The starting design is an antibody Fv modelled against HPr, the phosphocarrier protein of the Bacillota phosphotransferase system. Its heavy chain rests mainly on the target's helices, while its light chain spans a strand and a neighbouring helix.

Target: MVKRNIVLGNVANVQEFNRICGHMDFDVDLAQGKYLVDAKSIMGIFSLDMEKPLELCANTNDEALIDEKFKAFIQ

Starting design: VH: EVQLVQSGAEVKKPGSSVKVSCKASGGTISNYLISWVRQAPGQGLEWMGGIIPIIDTTNYAQKFQGRVTITADESTSTAYMELSSLRSEDTAVYYCARSVSPGLLTLASWGQGTLVTVSS VL: NFMLTQPHSVSESPGKTVTISCTRSSGSIERRGAYWYQQRPGSAPTTVIYRNDERPSGVPDRFSGSIDSSSNSASLTISGLKTEDEADYYCQSLDMSLDTIVFGGGTKLTVL

Co-folded model of the target and the binder:
């Protein structure tokens, strides 16, 4: 499980983030406090406060892939 | 505060289509989920579908797939819902609702409703 | 791909407290979020609770939301019940597998 703190900030970033998640061969979740959503679900992502920090939870051991693909969002 | 004003009541024959409009004033629709929810007489609320206009993303409830089309015109701040192949069971009040941020699922602003009557 | 189950009706006297339940058949209601709407006769719905327990501006604090994780249910609690609270109440949650919104069947609150 690879975890990273991210910020999405706006609708355009959410759309790009969700597109990247859809190409991953593993589950990707976003956590915010007690909420946990499937990052492959666009409406799931929009149920969170996208202007505040989120935790990316990727079901993989490949840290380099995550850092490469999600670089634009990682704090 | 956004206000949603819907088009007027309609009487339709079975097999025809209806297109209901929902105009926002005092706000925009571009960055929000615009949902369509219907309520048959004496029945509960039923989500039909929604659109996020700026990314042109639509989602429909399975029950309405193939019969409903939801669109938006950002330049006029107006959303539309068109329901085809109407039957008597489609007689209902049709509401539009706009979300707020955060929580796109929060339908905080509702239109006044549009009665669509399907009769032979 | 789930159901939200609410009691068909509840009733209680003015000044008392009522609780309306909403049980989600699969997937965590706490993690997905529960939303509550009030609909008075002849009116459009209005939001009274969002994201489990948060109140929109203008909603009295006698309206509260809570979650019971063990039963996978949400509750709307109305204390100090007033005759104006007589309405239909709907819970709502997200279906992430279909990217859709689901409403519960609704609960008619009668204030006697």
């Amino acid at each position: 499980m690879v975890k990273r703190n991210i910020v999405l900030g706006n609708v355009a970033n959410v759309q790009e983030f969700n597109r990247i998640c859809g190409h991953m061969d593993f589950d990707v979740d976003l956590a915010q406090g007690k909420y946990l959503v499937d990052a492959k679900s666009i409406m799931g992502i929009f149920s969170l406060d996208m202007e505040k920090p989120l935790e990316l939870c990727a079901n993989t051991n490949d840290e380099a892939l995550i850092d490469e693909k999600f670089k634009a969002f990682i704090q | 505060e956004v206000q949603l004003v819907q088009s007027g009541a309609e009487v339709k024959k079975p097999g025809s289509s209806v297109k209901v409009s929902c105009k926002a004033s005092g706000g925009t629709i571009s960055n929000y989920l615009i949902s369509w929810v219907r309520q048959a007489p004496g029945q509960g609320l039923e989500w039909m579908g929604g659109i996020i206009p700026i990314i042109d993303t639509t989602n429909y409830a399975q029950k309405f797939q193939g019969r409903v089309t939801i669109t938006a015109d950002e330049s006029t701040s107006t959303a539309y819902m068109e329901l085809s192949s109407l039957r008597s069971e489609d007689t209902a009040v049709y509401y539009c609702a706009r979300s707020v941020s955060p929580g796109l699922l929060t339908l905080a602003s509702w239109g006044q409703g549009t009665l669509v009557t399907v009769s032979s | 791909n789930f159901m939200l189950t609410q009691p068909h009706s509840v009733s209680e006297s003015p000044g008392k407290t009522v609780t309306i339940s909403c049980t989600r058949s699969s997937g965590s209601i706490e993690r997905r979020g529960a939303y509550w709407y009030q609909q008075r006769p002849g009116s459009a719905p209005t939001t009274v609770i969002y994201r489990n327990d948060e109140r929109p501006s203008g909603v009295p604090d006698r309206f509260s939301g809570s979650i019971d994780s063990s039963s996978n249910s949400a509750s709307l609690t109305i204390s100090g019940l007033k005759t104006e609270d007589e309405a239909d109440y709907y819970c709502q949650s997200l279906d992430m597998s279909l990217d859709t919104i689901v409403f519960g069947g609704g609960t008619k609150l009668t204030v006697l």

Numbering is sequential along each chain. Binder residues are marked heavy or light, and all others belong to the target. Heavy I52, I54 and I55 cover a hydrophobic patch around the target's V11 and F46. Both chains surround M43, and the light chain also meets K34 through V37. Every structure and binding effect here is a computed prediction, not an experimental finding.

## Heavy I52V and S101K

Does the design with heavy I52V and S101K outperform the starting design? Yes, it is predicted to bind better, and both replacements are kept. The smaller valine still touches F46. Heavy S101 has no steady partner, whereas the lysine forms salt bridges with D49 and E51. Heavy I54 leaves V11, and a backbone hydrogen bond with F46 passes from heavy L104 to heavy L105. Charge pairing may help, but neither replacement is tested alone.

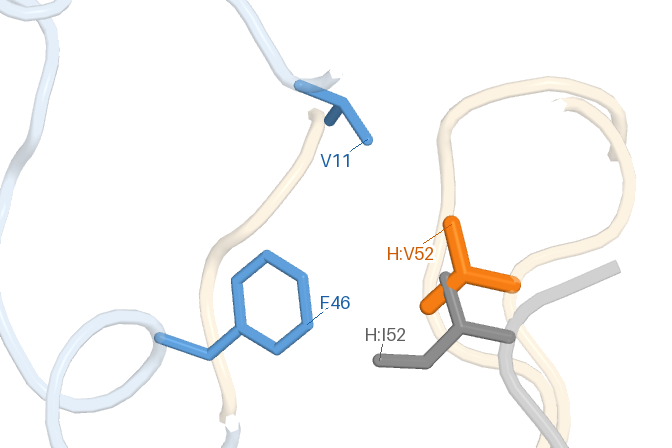
Heavy I52V near V11 and F46, with the old side chain gray, the new one orange and target residues blue. In every panel, a dashed line is a polar contact in that particular model; the discussion ignores those that don't recur across predictions.

## Heavy P102R and light R32H

Do heavy P102R and light R32H retain, exceed or fall short of the binding of the best design so far? They roughly retain it in the prediction, and neither is kept. The proline only grazes V11 and M50, while the arginine rests against D49 but approaches the like-charged K52. The histidine loses light R32's hydrogen bond to the L36 backbone. Gains and losses may cancel.

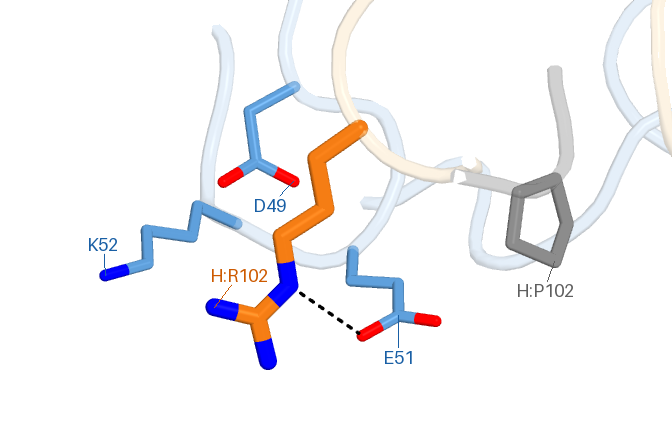
Heavy P102R near target D49, E51 and K52, with the old binder laid onto the new pose.

## Light D99I

Would light D99I bind less well than the best design so far? Yes, far less well by prediction, so it is dropped. The aspartate hydrogen-bonds to S41 and the M43 backbone, which an isoleucine side chain cannot do. That is a plausible cause, though the new complex cannot be modelled reliably.

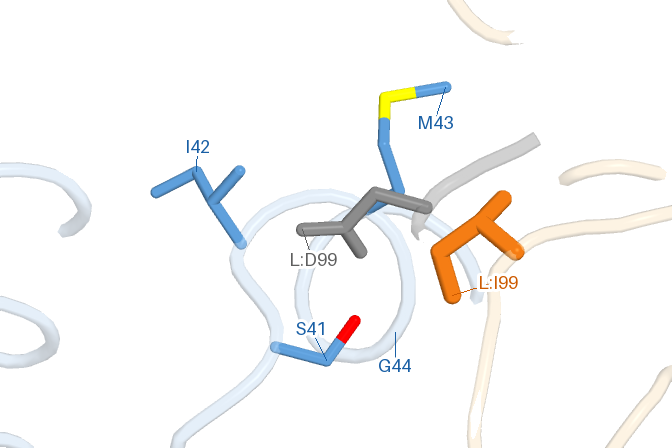
Light D99I with target S41, I42, M43 and G44.

## Light R31K

Does light R31K outperform the best design so far? No, predicted binding is on par, and the arginine stays. Both long, positive side chains lie against L36. The lysine also makes a backbone hydrogen bond with L36, without evident benefit.

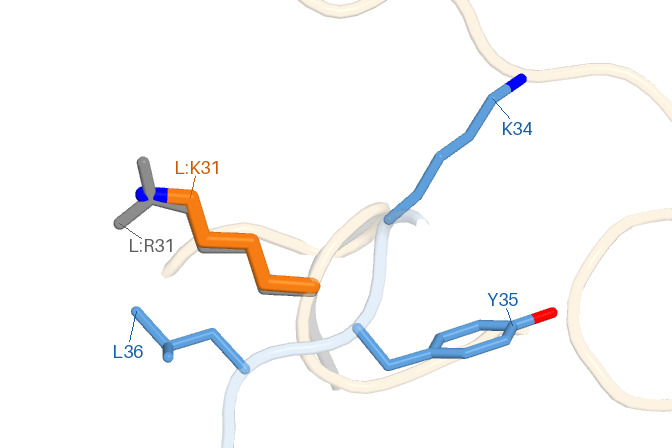
Light R31K beside target K34, Y35 and L36.

## Heavy N31W and light D99V

Do heavy N31W and light D99V match, exceed or fall short of the best design so far? They fall far short in predicted binding, and both are dropped. Heavy N31 only brushes V11, while valine removes the carboxylate that bonds to S41 and M43. No reliable placement emerges. The earlier isoleucine result points to light position 99, although the tryptophan may contribute.

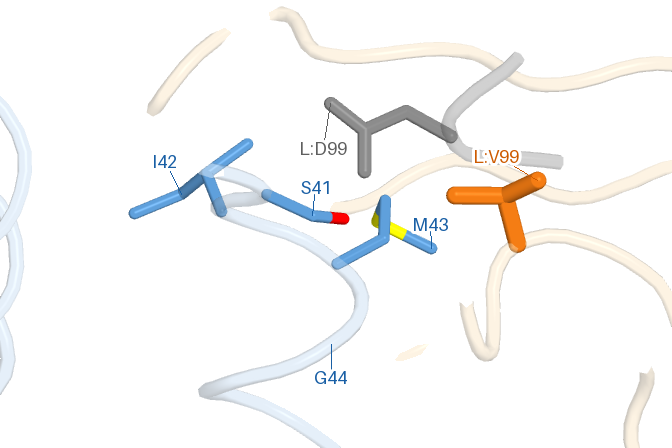
Light D99V with target S41, I42, M43 and G44.

## Heavy L107M

Would heavy L107M bind less well than the best design so far? No, it is predicted to bind better, and it is kept. Neither leucine nor methionine steadily touches the target. Elsewhere, heavy V52 reaches V11 and light E30 gains a salt bridge with K34, suggesting an indirect effect on how the loops sit.

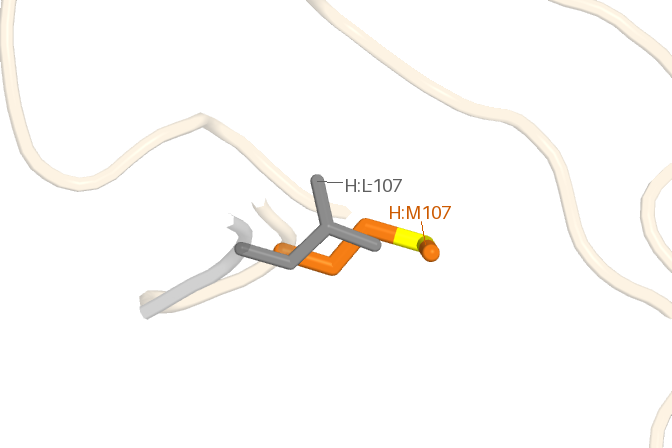
Heavy L107M, with no target residue close enough to draw.

## Heavy P102S

Does heavy P102S outperform the best design so far? Yes, modelled binding improves, and the serine is carried forward. Proline grazes V11 and M50, and serine merely grazes L48 and D49. However, heavy L104 now settles against F46 and M50 and takes back the F46 backbone bond, while heavy K101 loses its bridge to D49. Removing the rigid proline may let the loop fit better.

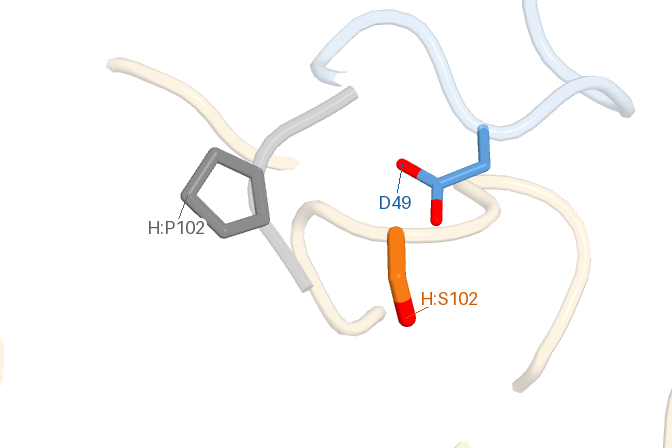
Heavy P102S near target D49, with the old binder laid onto the new pose.

## Heavy S102M and L104Y

Do heavy S102M and L104Y match, exceed or fall short of the best design so far? They are predicted to fall far short, and neither is kept. Methionine only skims D49. Tyrosine preserves the leucine's contacts with F46 and M50 and adds V11, so the contacts do not explain the drop.

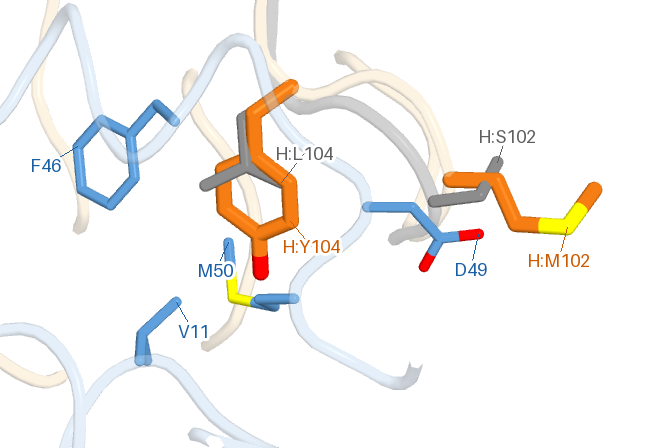
Heavy L104Y and S102M with target V11, F46, D49 and M50.

## Light M96E

Would light M96E bind less well than the best design so far? No, it is expected to bind about as well, and the best design is unchanged. Methionine lies against V37, D38, S41 and G44. Glutamate gives up G44 but accepts a hydrogen bond from the D38 backbone. Light D99 gains a bond to the I42 backbone while light R32 loses its bond to L36, perhaps an even trade.

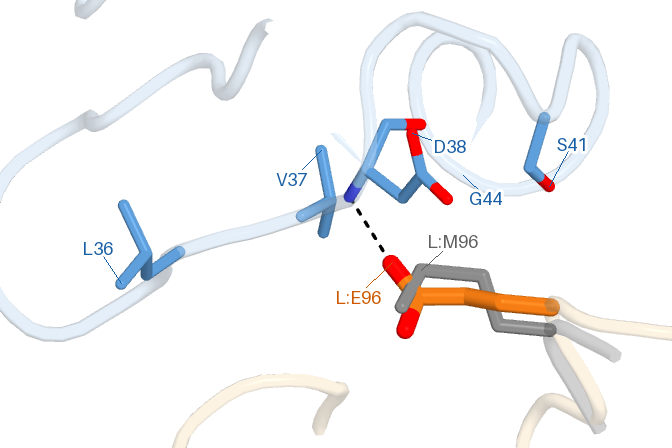
Light M96E among target L36, V37, D38, S41 and G44.

## Heavy I55V and L105V

Do heavy I55V and L105V outperform the best design so far? No, predicted binding is far worse, and both are dropped. Heavy V55 keeps the contacts with V11 and Q15 and adds A12. Heavy V105 still meets F46 and S47 but lacks the leucine's reach to M43. Heavy N59 also loses M43, and heavy T57 loses I42. Looser packing on this helix may be responsible, though the replacements are not separated.

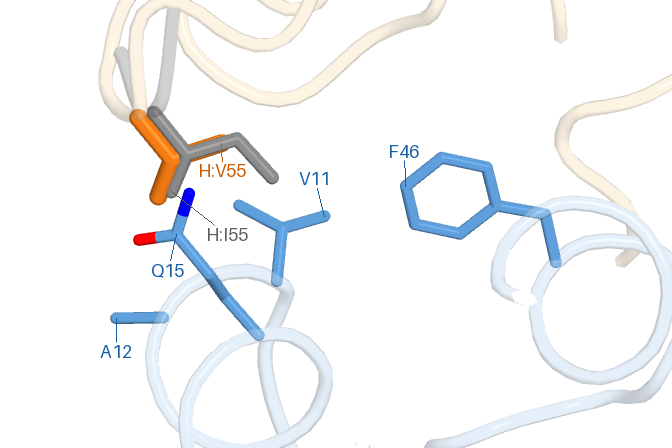
Heavy I55V beside target V11, A12, Q15 and F46.

## Heavy S102R and L105G

Do heavy S102R and L105G match, exceed or fall short of the best design so far? Their computed binding falls far short, so neither stays. Arginine turns the serine's faint contact with D49 into a salt bridge and touches E51. Glycine removes the side chain covering M43, F46 and S47. The new charge pair apparently cannot offset lost packing or a floppier loop.

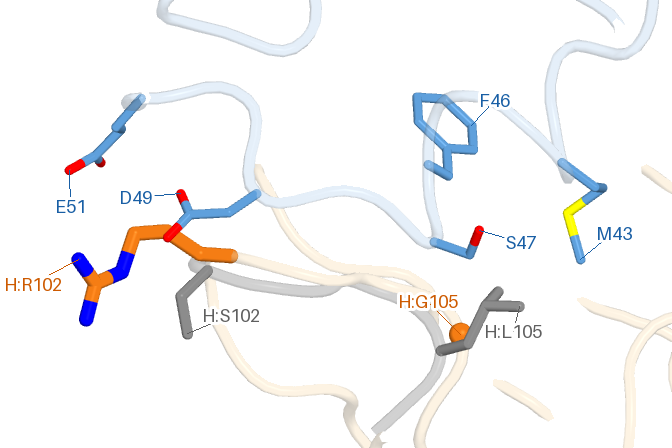
Heavy S102R and L105G with target M43, F46, S47, D49 and E51.

## Light M96K

Would light M96K bind less well than the best design so far? Yes, far less well in the prediction, and it is dropped. Lysine forms a salt bridge with D38 but abandons the methionine's contacts with V37, S41 and G44. Glutamate keeps most of those, so fitting this site seems to matter more than complementing the charge of D38.

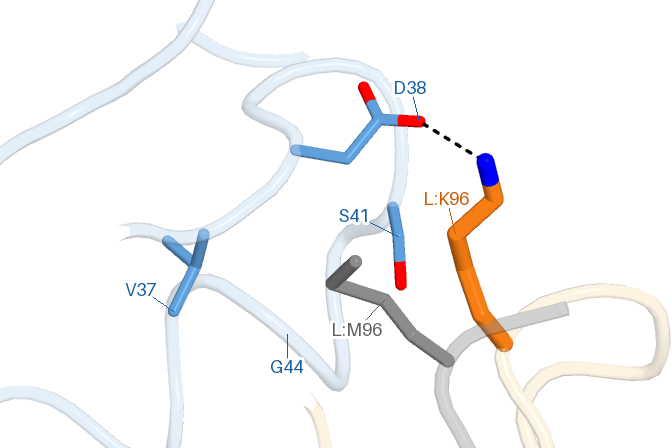
Light M96K near target V37, D38, S41 and G44.

## Heavy N59D and light R51S

Do heavy N59D and light R51S outperform the best design so far? No, they are predicted to underperform, and both are dropped. Aspartate touches M43 as the asparagine does. Serine keeps the backbone bond to Y35 but loses the arginine's packing there and its hydrogen bond to Q32. Light D99 also loses some contact with S41 and M43. Either replacement could be responsible.

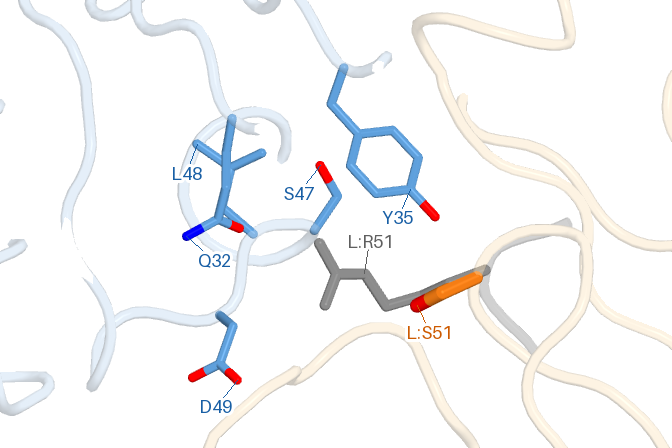
Light R51S with target Q32, Y35, S47, L48 and D49.

## Heavy L104A and light M96Y

Do heavy L104A and light M96Y match, exceed or fall short of the best design so far? They fall far short in modelled binding and are not kept. Alanine only brushes F46 and loses M50, while tyrosine touches the same residues as methionine. Lost hydrophobic contact is a plausible cause, despite new salt bridges elsewhere, but the bulky tyrosine may also play a part.

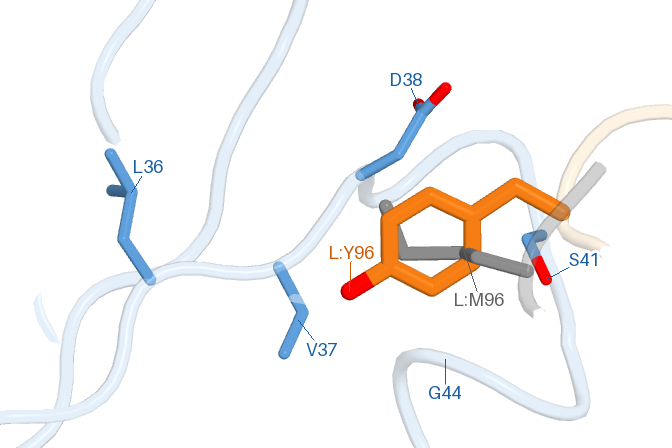
Light M96Y among target L36, V37, D38, S41 and G44.

## Heavy T57I and L105I

Would the design with heavy T57I and L105I bind less well than the best design so far? Yes, predicted binding is weaker, and neither is kept. Heavy position 57 moves its contact from I42 to Q15. Heavy I105 keeps F46 and S47 but misses M43, as valine does. Branching close to the backbone may suit that site poorly, though neither replacement is isolated.

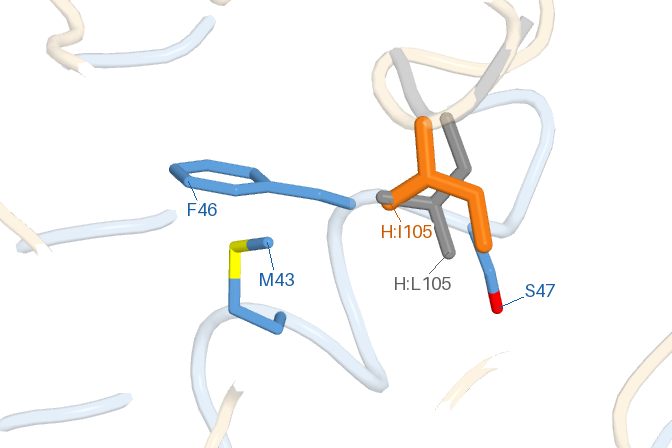
Heavy L105I beside target M43, F46 and S47.

## Light R32K and M96E

Do light R32K and M96E outperform the best design so far? Yes, they are predicted to bind better, and both are kept. Glutamate again trades G44 for a bond to the D38 backbone, while light L94 picks up G44 and light D99 bonds to the I42 backbone. Lysine holds the L36 backbone bond that arginine loses with light M96E alone, which may explain why the pair does better.

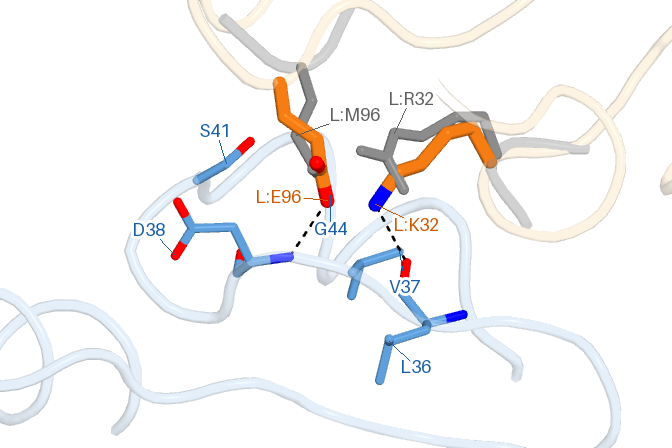
Light M96E and R32K with target L36, V37, D38, S41 and G44.

## What does this target want from a binder?

The best design overall carries heavy I52V, S101K, P102S and L107M with light R32K and M96E. It is predicted to bind far better than the start, with a confidently modelled interface.

Final design: VH: EVQLVQSGAEVKKPGSSVKVSCKASGGTISNYLISWVRQAPGQGLEWMGGIVPIIDTTNYAQKFQGRVTITADESTSTAYMELSSLRSEDTAVYYCARSVKSGLLTMASWGQGTLVTVSS VL: NFMLTQPHSVSESPGKTVTISCTRSSGSIERKGAYWYQQRPGSAPTTVIYRNDERPSGVPDRFSGSIDSSSNSASLTISGLKTEDEADYYCQSLDESLDTIVFGGGTKLTVL

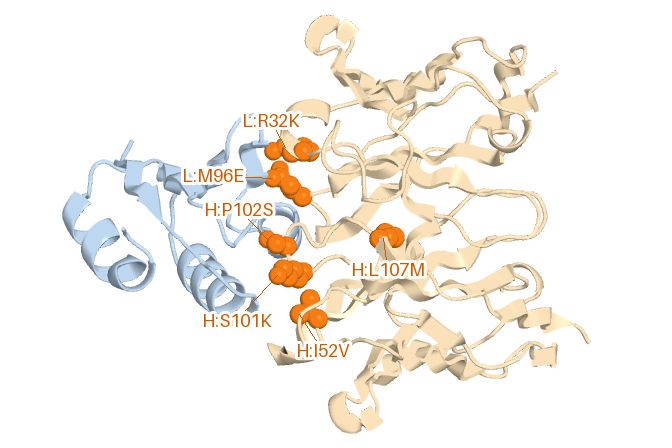
The final complex, with the target pale blue, the binder pale orange and side chains that differ from the start as orange spheres.

The predictions favor close hydrophobic packing on the target's V11, M43, F46 and M50. Heavy V52 and I55 cover the V11 side, heavy L104 meets F46 and M50, and heavy L105 joins light L94 and I101 around M43. Serine at heavy 102 and methionine at heavy 107 seem to help indirectly.

They also favor polar side chains that bond to the target's backbone: aspartate at light 99 for I42 and M43, and glutamate at light 96 for D38, paired with lysine at light 32 for L36. Light R51 supplies a long side chain for Q32 and Y35.

The predictions argue against hydrophobic replacements at light 99 and lysine at light 96. Designs that replace leucine at heavy 104 or 105 also fare worse, though each carries a second replacement. New salt bridges are an unreliable guide, since several appear in designs that lose packing and are predicted to bind far less well.